Researcher: The target is a nucleotidase from Pseudohongiella.

Target sequence: MIDWQEIDTVLFDMDGTLLDLHFDNFFWETLVPKTWGEQNGMNLDQAWQQLQQHYNSIHGTLNWYCIDYWTQQLQLNIQELKDSVADKISMRPNVIPLLTTLKQQGIQRVLVTNAHPGSLTLKMERTQLDQHLDFIISSHELGKAKENDGFWEALHGRSPYQPERTLLIDDNLSVLACAEQSGIRHLLAITQPDSQRPALAPGKYRQVENFSQLLTSTT

Starting binder: GKSKKESVEDLAEFLREKMPDDLDEFQEAYGIPPDVFDNDDLSDDEMEDELLELWSLYIDFKRRKEQ

Structure prediction before any mutation:
């Protein structure tokens, strides 16, 4: 699938790529509406309908990913609420074997995530994923989400990579499109980011469901 | 006021009423067992967690049908 001789750097998304998106989907689509609904005298459906409209209005912006934004908007301690269900945080299959293989091949392993630093810290504590990565970068450090104009150019300026020898793996098609436009040569779409949900369409990109598909690519 | 058990039973009833028109399609697409609402082996807390998980899958199902 991938000729690793052509790759110096892999840029990995976190949520939905290295970690199971189930936690985030449960959190934002069920736990938050339930908790906020109880606070405001709404049942789950009523709360979801209002939150869904707000989520949709800022989807893809940095604020959508920001714990502090939602804490203020909902008058809920979002960090504490994430902590309360942290046992749902897990890796997707074959992540560690893949990251180990890439290390053995001398390939840089870089996490590039839209996750807020508070969520990133929690997820690293629960999974120890950071022990298997060379660099970790939150988009919050750059002031833009990965799907926003200029993000990939800013990342390249901060941490130079060779676009022609760089692979991005991400479940977000808008992010893949932005990275492609910036010149990143190799792009893979994760099509089952949530283990509890049916697969997604890969768009125009080559797809990966399970990292075992990449473990057979040796040089 | 309501006990935890009564609140969980109300959530279960709410979900049953929310889903009747497309329950078979949802259950098939997401692998949902037909007895999801009737598991007596779960504590009230465990049952609440299962019902919230079910809700999460249902809103994904409805979103995909709208596309």
């Amino acid at each position: 699938m991938i000729d690793w001789q052509e790759i110096d750097t892999v840029l990995f998304d976190m949520d939905g790529t290295l970690l199971d998106l189930h936690f985030d989907n449960f959190f934002w689509e069920t736990l938050v509406p339930k908790t906020w609904g109880e606070q405001n005298g709404m049942n789950l459906d009523q709360a979801w309908q209002q939150l869904q409209q707000h989520y949709n209005s800022i989807h893809g912006t940095l604020n959508w990913y920001c714990i502090d934004y939602w804490t203020q908007q909902l008058q809920l301690n979002i960090q504490e609420l994430k902590d309360s269900v942290a046992d749902k945080i897990s890796m997707r299959p074959n992540v560690i074997p893949l990251l180990t293989t890439l290390k053995q091949q001398g390939i840089q392993r870089v996490l590039v995530t839209n996750a807020h630093p508070g969520s990133l810290t929690l997820k690293m504590e629960r999974t120890q994923l950071d022990q298997h990565l060379d660099f970790i970068i939150s988009s919050h450090e750059l002031g833009k989400a990965k799907e926003n104009d200029g993000f990939w150019e800013a990342l390249h300026g901060r941490s130079p990579y060779q676009p022609e020898r760089t692979l991005l793996i991400d479940d977000n098609l808008s992010v893949l499109a932005c990275a492609e436009q910036s010149g990143i040569r190799h792009l893979l779409a994760i099509t089952q980011p949530d283990s509890q949900r049916p697969a997604l369409a890969p768009g125009k990109y080559r797809q990966v469901e399970n990292f075992s598909q990449l473990l057979t690519s040796t040089t | 006021g309501k006990s935890k058990k009564e609140s969980v039973e109300d959530l279960a009833e709410f979900l049953r009423e929310k889903m009747p028109d497309d329950l078979d399609e949802f259950q098939e697409a997401y692998g949902i067992p037909p007895d999801v609402f009737d598991n007596d082996d779960l504590s009230d807390d465990e049952m609440e967690d299962e019902l919230l998980e079910l809700w999460s899958l249902y809103i994904d199902f409805k979103r995909r049908k709208e596309q």

Modeller: Every structure here, and every gain, loss or neutral effect, is a computational estimate rather than a measurement.

Researcher: The first trial is F14M. The binder's F14, on helix 1, rests against the target's D45. What happens?

Modeller: The design is predicted to bind more tightly and becomes the incumbent. M14 reaches the target's L44 as well as D45, so a flexible, nonpolar chain may fit here better than a rigid ring. Binder D49 loses its salt bridge to target K88.

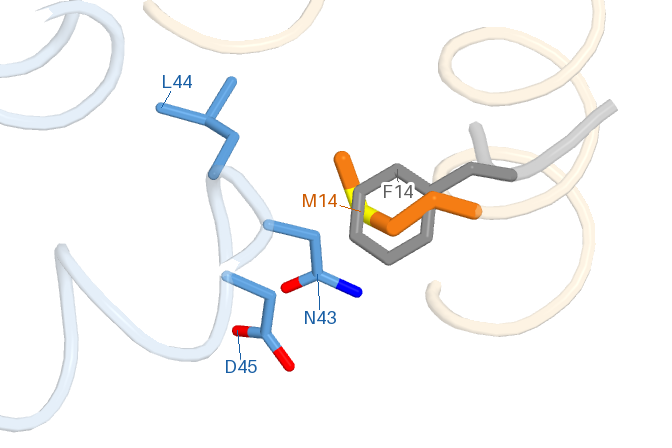
F14M beside target N43, L44 and D45, with the old side chain gray, the new one orange and target residues blue. In every panel, a dashed line is a polar contact in that particular model; the discussion ignores those that don't recur across predictions.

Researcher: What about I59Y, on helix 2, where the isoleucine lies against the target's W48?

Modeller: Computed binding goes down, so I59 stays. The tyrosine touches target E29 and W48 and hydrogen-bonds to Q52. Those added contacts don't explain the loss, though the ring may be too bulky.

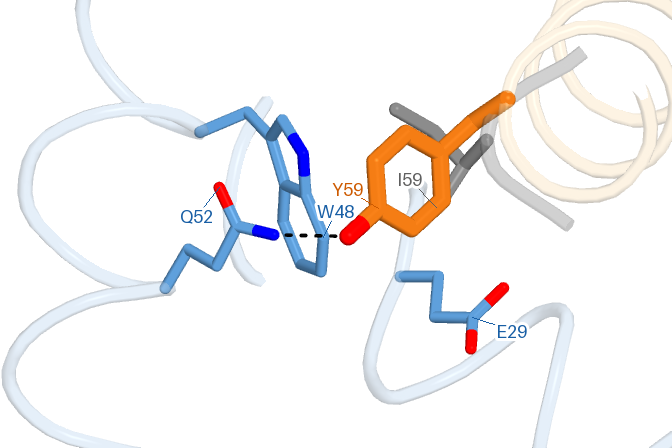
I59Y with target E29, W48 and Q52.

Researcher: Take L52E with R64Q. On helix 2, L52 nestles against target F26, T30 and K34, while R64 touches target P198 and hydrogen-bonds to the backbone of P198 and A199.

Modeller: The pair is predicted to be harmless but no improvement, so the incumbent stands. E52 keeps the leucine's neighbours, adding a salt bridge to K34 and a backbone hydrogen bond to T30. Q64 only grazes target L200, and binder S56 gains a hydrogen bond to target E29. Gains and losses may cancel.

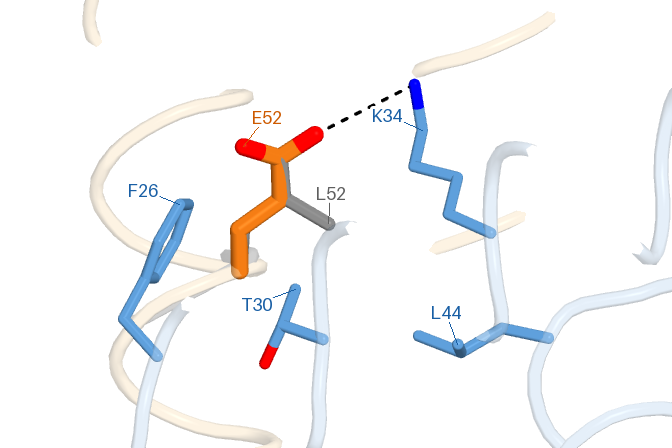
L52E with target F26, T30, K34 and L44.

Researcher: And A29K with L52R? A29, on helix 1, just brushes target P198, and L52 has its F26, T30 and K34 patch.

Modeller: That is a large predicted loss, with no reliable placement of the binder. Arginine beside the target's K34 could be repelled, but the swaps can't be separated.

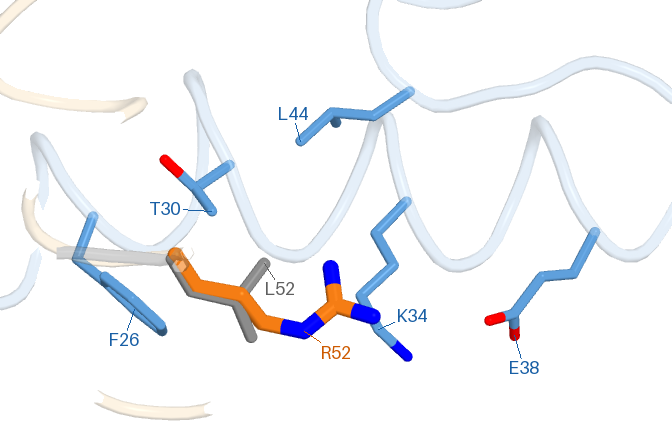
L52R overlaid on the incumbent's pose, with target F26, T30 and K34.

Researcher: How do F26L and A29Q fare? The binder's F26, on helix 1, has no lasting target contact, and A29 only skims target P198.

Modeller: Together they are predicted to be helpful, and both carry forward. L26 stays off the target and Q29 hardly meets P198, so contacts offer no explanation. The effect may lie within the binder's fold.

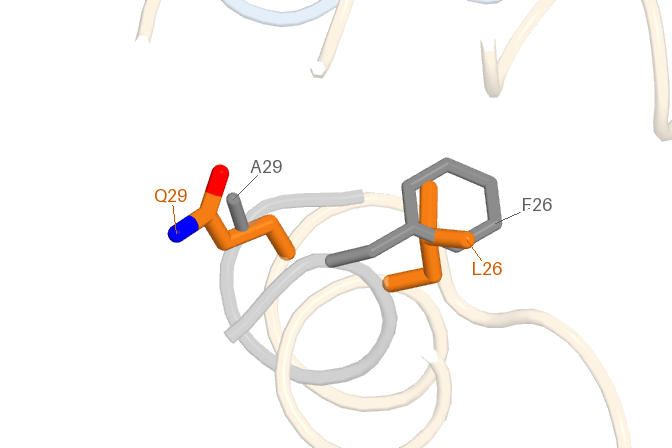
A29Q and F26L, with no target residue close enough to draw.

Researcher: Consider M14Q, E48D, L52V and E53Q. On the target, M14 touches L44 and D45, E48 pairs with K34, and L52 covers F26, T30 and K34. E53 hydrogen-bonds to H22, leans on F26 and pairs with K88.

Modeller: This variant is predicted to bind far more weakly. Q14 trades L44 for N43 and a hydrogen bond to D45's backbone. D48 keeps its salt bridge, but V52 loses K34, and Q53 merely brushes target H22 and Q196. Losing E53's charge and the nonpolar packing could both contribute.

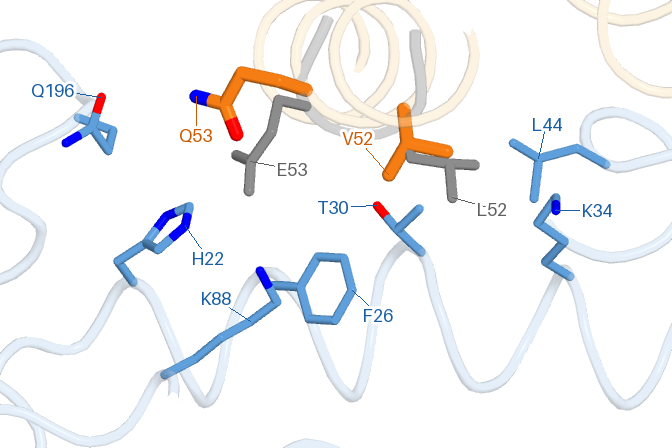
L52V and E53Q with target H22, F26, T30, K34 and K88.

Researcher: What of L15M on helix 1, with E50R, L54A and F61L on helix 2? None of the old residues steadily touches the target.

Modeller: Computed binding goes up, and all four join the incumbent. The replacements make no steady contact either. However, binder L11 now meets target L44, and binder E48 settles against K34, albeit near the like-charged E38. The helices may sit slightly differently, but no single swap can take the credit.

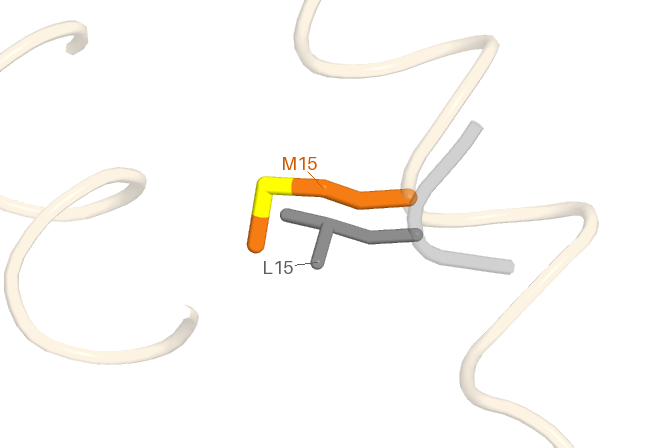
L15M, with no target residue near enough to show.

Researcher: Now L11K and W55F. L11 touches target L44, and W55, on helix 2, lies among target T30, L44, D45 and W48.

Modeller: They are predicted to be very harmful, leaving no dependable pose. Phenylalanine may underfill that largely nonpolar site, while lysine would bring charge beside L44. Either could be responsible.

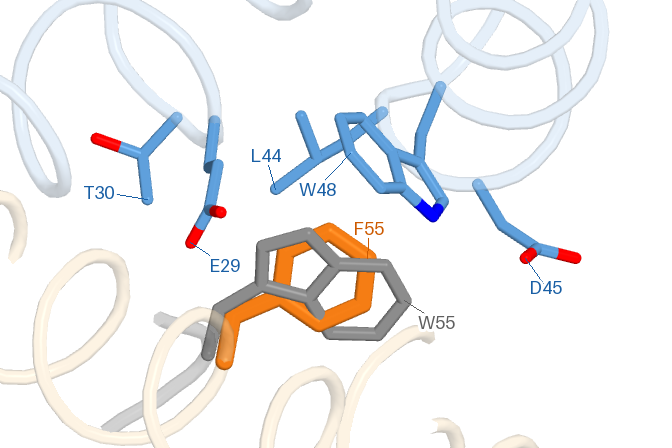
W55F overlaid on the incumbent's pose, with target T30, L44, D45 and W48.

Researcher: Suppose we combine L52F, E53K, I59V and D60S. On the target, L52 and E53 share F26, and E53 also engages H22 and K88. I59 touches E29 and W48, and D60 pairs with R197.

Modeller: Computed binding falls sharply, and the binder's position is uncertain. Plausibly, K53 faces K88 with the same charge while S60 cannot form the salt bridge, though the size changes may matter too.

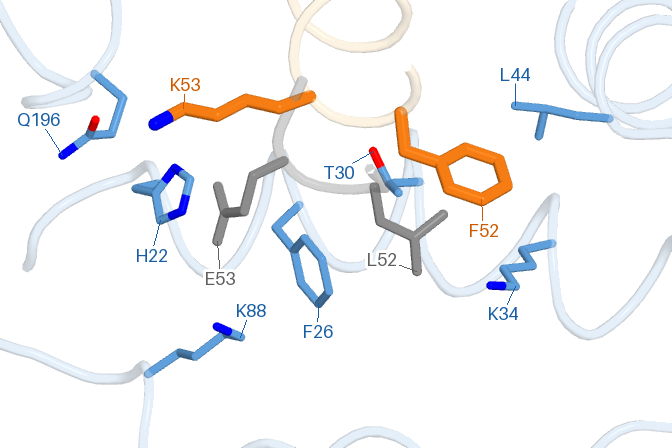
L52F and E53K with target H22, F26, T30, K34 and K88.

Researcher: What about Q29R, D49E, L52I and R63W? On the target, Q29 grazes P198, D49 again pairs with K88, L52 covers its usual patch, and R63 forms a salt bridge with E29 near R197.

Modeller: The predicted loss is large. R29, E49 and I52 keep their predecessors' contacts, but W63 finds no steady partner. The missing bridge to E29 is the visible suspect, although it isn't isolated.

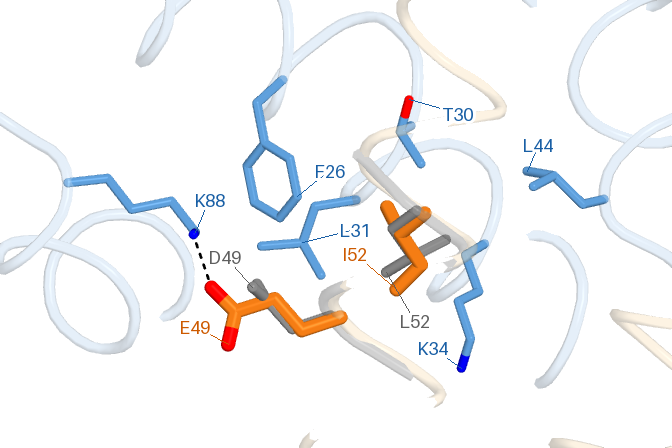
L52I and D49E with target F26, T30, K34 and K88.

Researcher: And L52Y with R63M, replacing the leucine on target F26, T30 and K34 and the arginine paired with target E29?

Modeller: The design is predicted to bind more weakly. Y52 touches T30, K34 and L44 but leaves F26, and M63 only skims target E29, W48 and Q52. Binder E48 also loses its bridge to K34. Weaker charge pairing may outweigh a new hydrogen bond from binder W55 to E29's backbone.

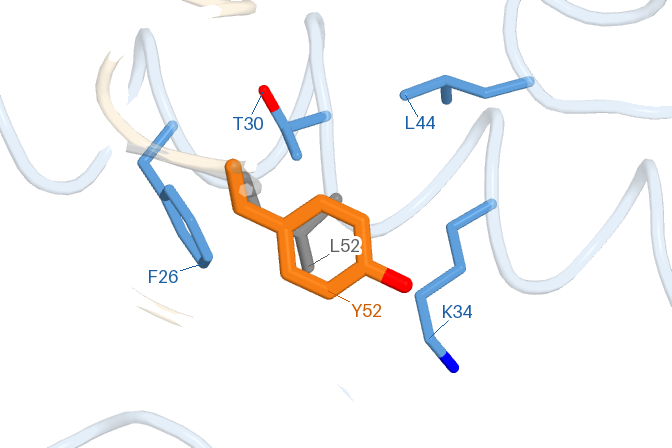
L52Y with target F26, T30, K34 and L44.

Researcher: Take K18N and R64Y. K18, on helix 1, forms a salt bridge with target D45, and R64 rests on target P198 and hydrogen-bonds to its backbone.

Modeller: Computed binding drops steeply. N18 scarcely reaches D45, and Y64 touches P198 without the hydrogen bond. Binder Y30 leaves target R197 and P198, and binder W55 leaves target W48, suggesting that the binder shifts once these polar links are gone.

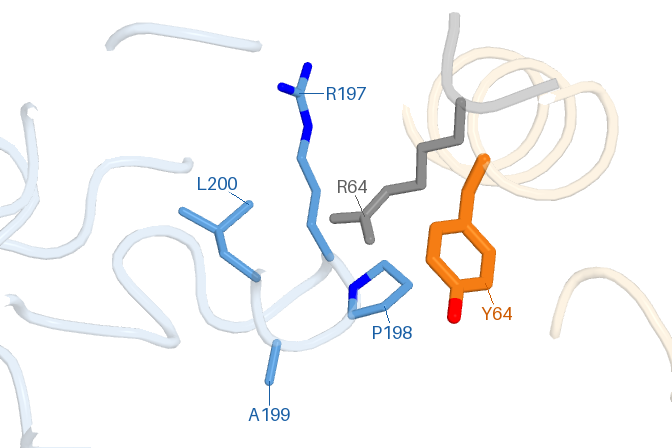
R64Y with target R197, P198, A199 and L200.

Researcher: How about L11Y, I59W, D60W and R64N? On the target, L11 meets L44, I59 meets E29 and W48, D60 pairs with R197, and R64 holds P198.

Modeller: The set is predicted to be very harmful, and no trustworthy pose emerges. The large rings may crowd the interface, consistent with I59Y, and W60 has no charge to offer R197.

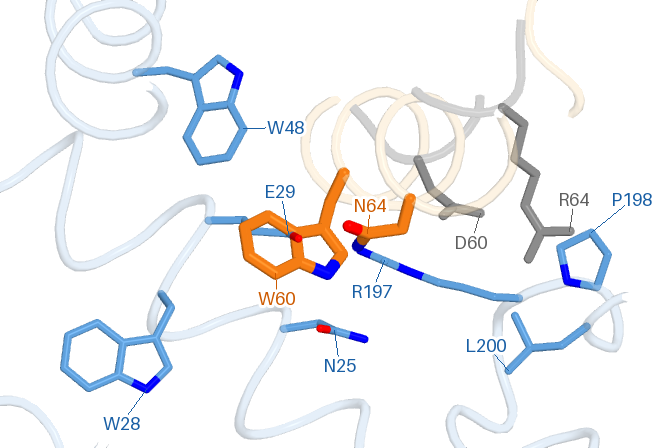
R64N and D60W overlaid on the incumbent's pose, with target E29, W48, R197 and P198.

Researcher: Consider Q29N, L52M, E53D and L57V. On the target, Q29 brushes P198, L52 covers F26, T30 and K34, E53 engages H22, F26 and K88, and L57 rests on Q196.

Modeller: These conservative swaps give a large predicted loss. M52 adds target L31 and D53 keeps the glutamate's partners, but N29 loses touch and V57 barely reaches Q196. Binder Y30 and W55 lose the same contacts as with K18N and R64Y, so altered side-chain lengths may shift the whole fit.

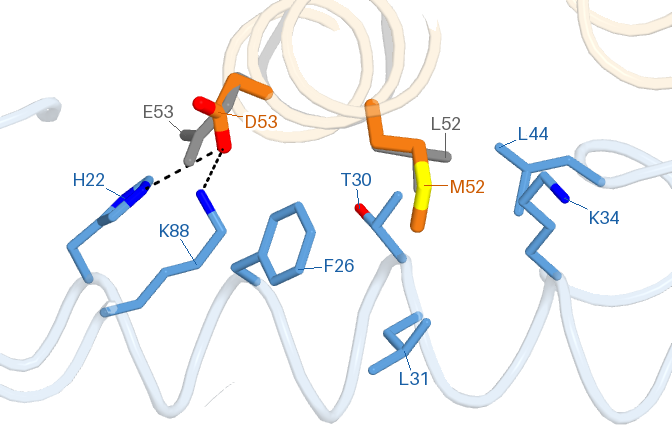
L52M and E53D with target H22, F26, L31, K34 and K88.

Researcher: What happens with S7E, E48D, D49E and D60Q? S7 lies at the fringe of target E38, while E48, D49 and D60 pair with target K34, K88 and R197 respectively.

Modeller: Binding is predicted to be much weaker, with no well-defined pose. E7 could repel E38 and Q60 would give up a salt bridge, but neither cause is established.

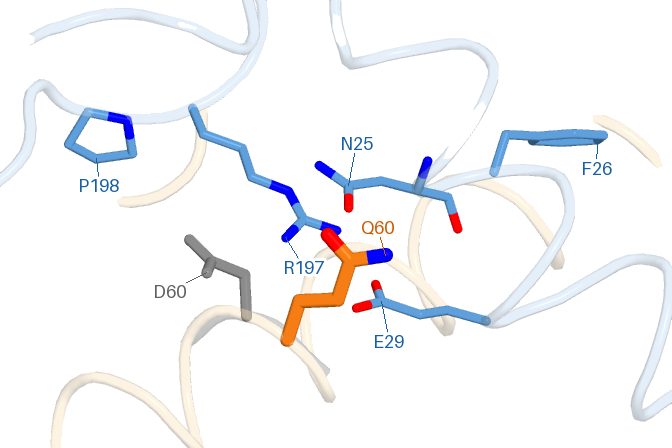
D60Q overlaid on the incumbent's pose, with target E29, R197 and P198.

Researcher: And L52V with L57R? L52 sits on target F26, T30 and K34, and L57 on target Q196.

Modeller: Computed binding goes down a long way. V52 keeps those neighbours, but R57 hardly touches Q196. Binder Y30 comes off target R197 and P198, and binder D49 loses K88. Added positive charge near R197, or the smaller valine, may unsettle the fit.

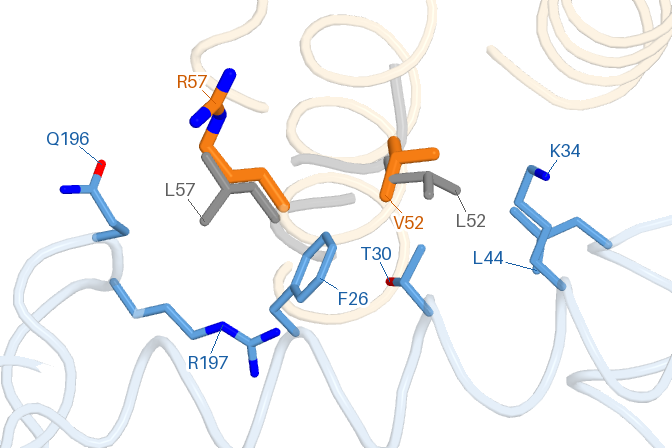
L52V and L57R with target F26, T30, K34, Q196 and R197.

Researcher: Which design is best overall, and what does this target want?

Modeller: The incumbent carrying F14M, L15M, F26L, A29Q, E50R, L54A and F61L is predicted to bind far more tightly than the start, with a confidently modelled interface.

Final sequence: GKSKKESVEDLAEMMREKMPDDLDELQEQYGIPPDVFDNDDLSDDEMEDRLLEAWSLYIDLKRRKEQ

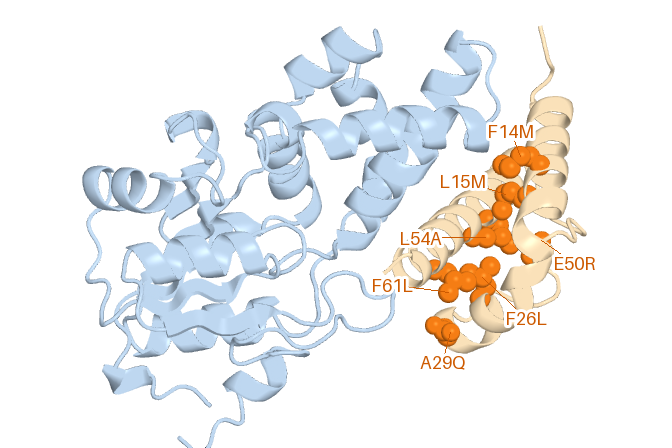
The final complex, with the target pale blue, the binder pale orange and side chains changed from the start as orange spheres.

Modeller: The predictions favor keeping helix 2's contact face, with nonpolar residues at its centre: W55 among target T30, L44, D45 and W48, L52 on F26, I59 on W48 and L57 on Q196. Helix 1 adds L11 and a flexible M14 against target L44, and Y30 against R197 and P198.

Around these, they favor complementary charges: binder E48 for target K34, D49 and E53 for K88, D60 for R197, K18 for D45 and R63 for E29. Binder S56 and R64 hydrogen-bond to the target loop at R197 and P198.

They disfavor large rings at binder position 59, positive charge at 52, 53 or 57, and removing salt bridges, though only I59Y is a single swap among those variants. Leucine is the safest choice at 52, with glutamate tolerated alongside R64Q. Apart from F14M, the predicted gains come from grouped swaps at positions with little or no target contact.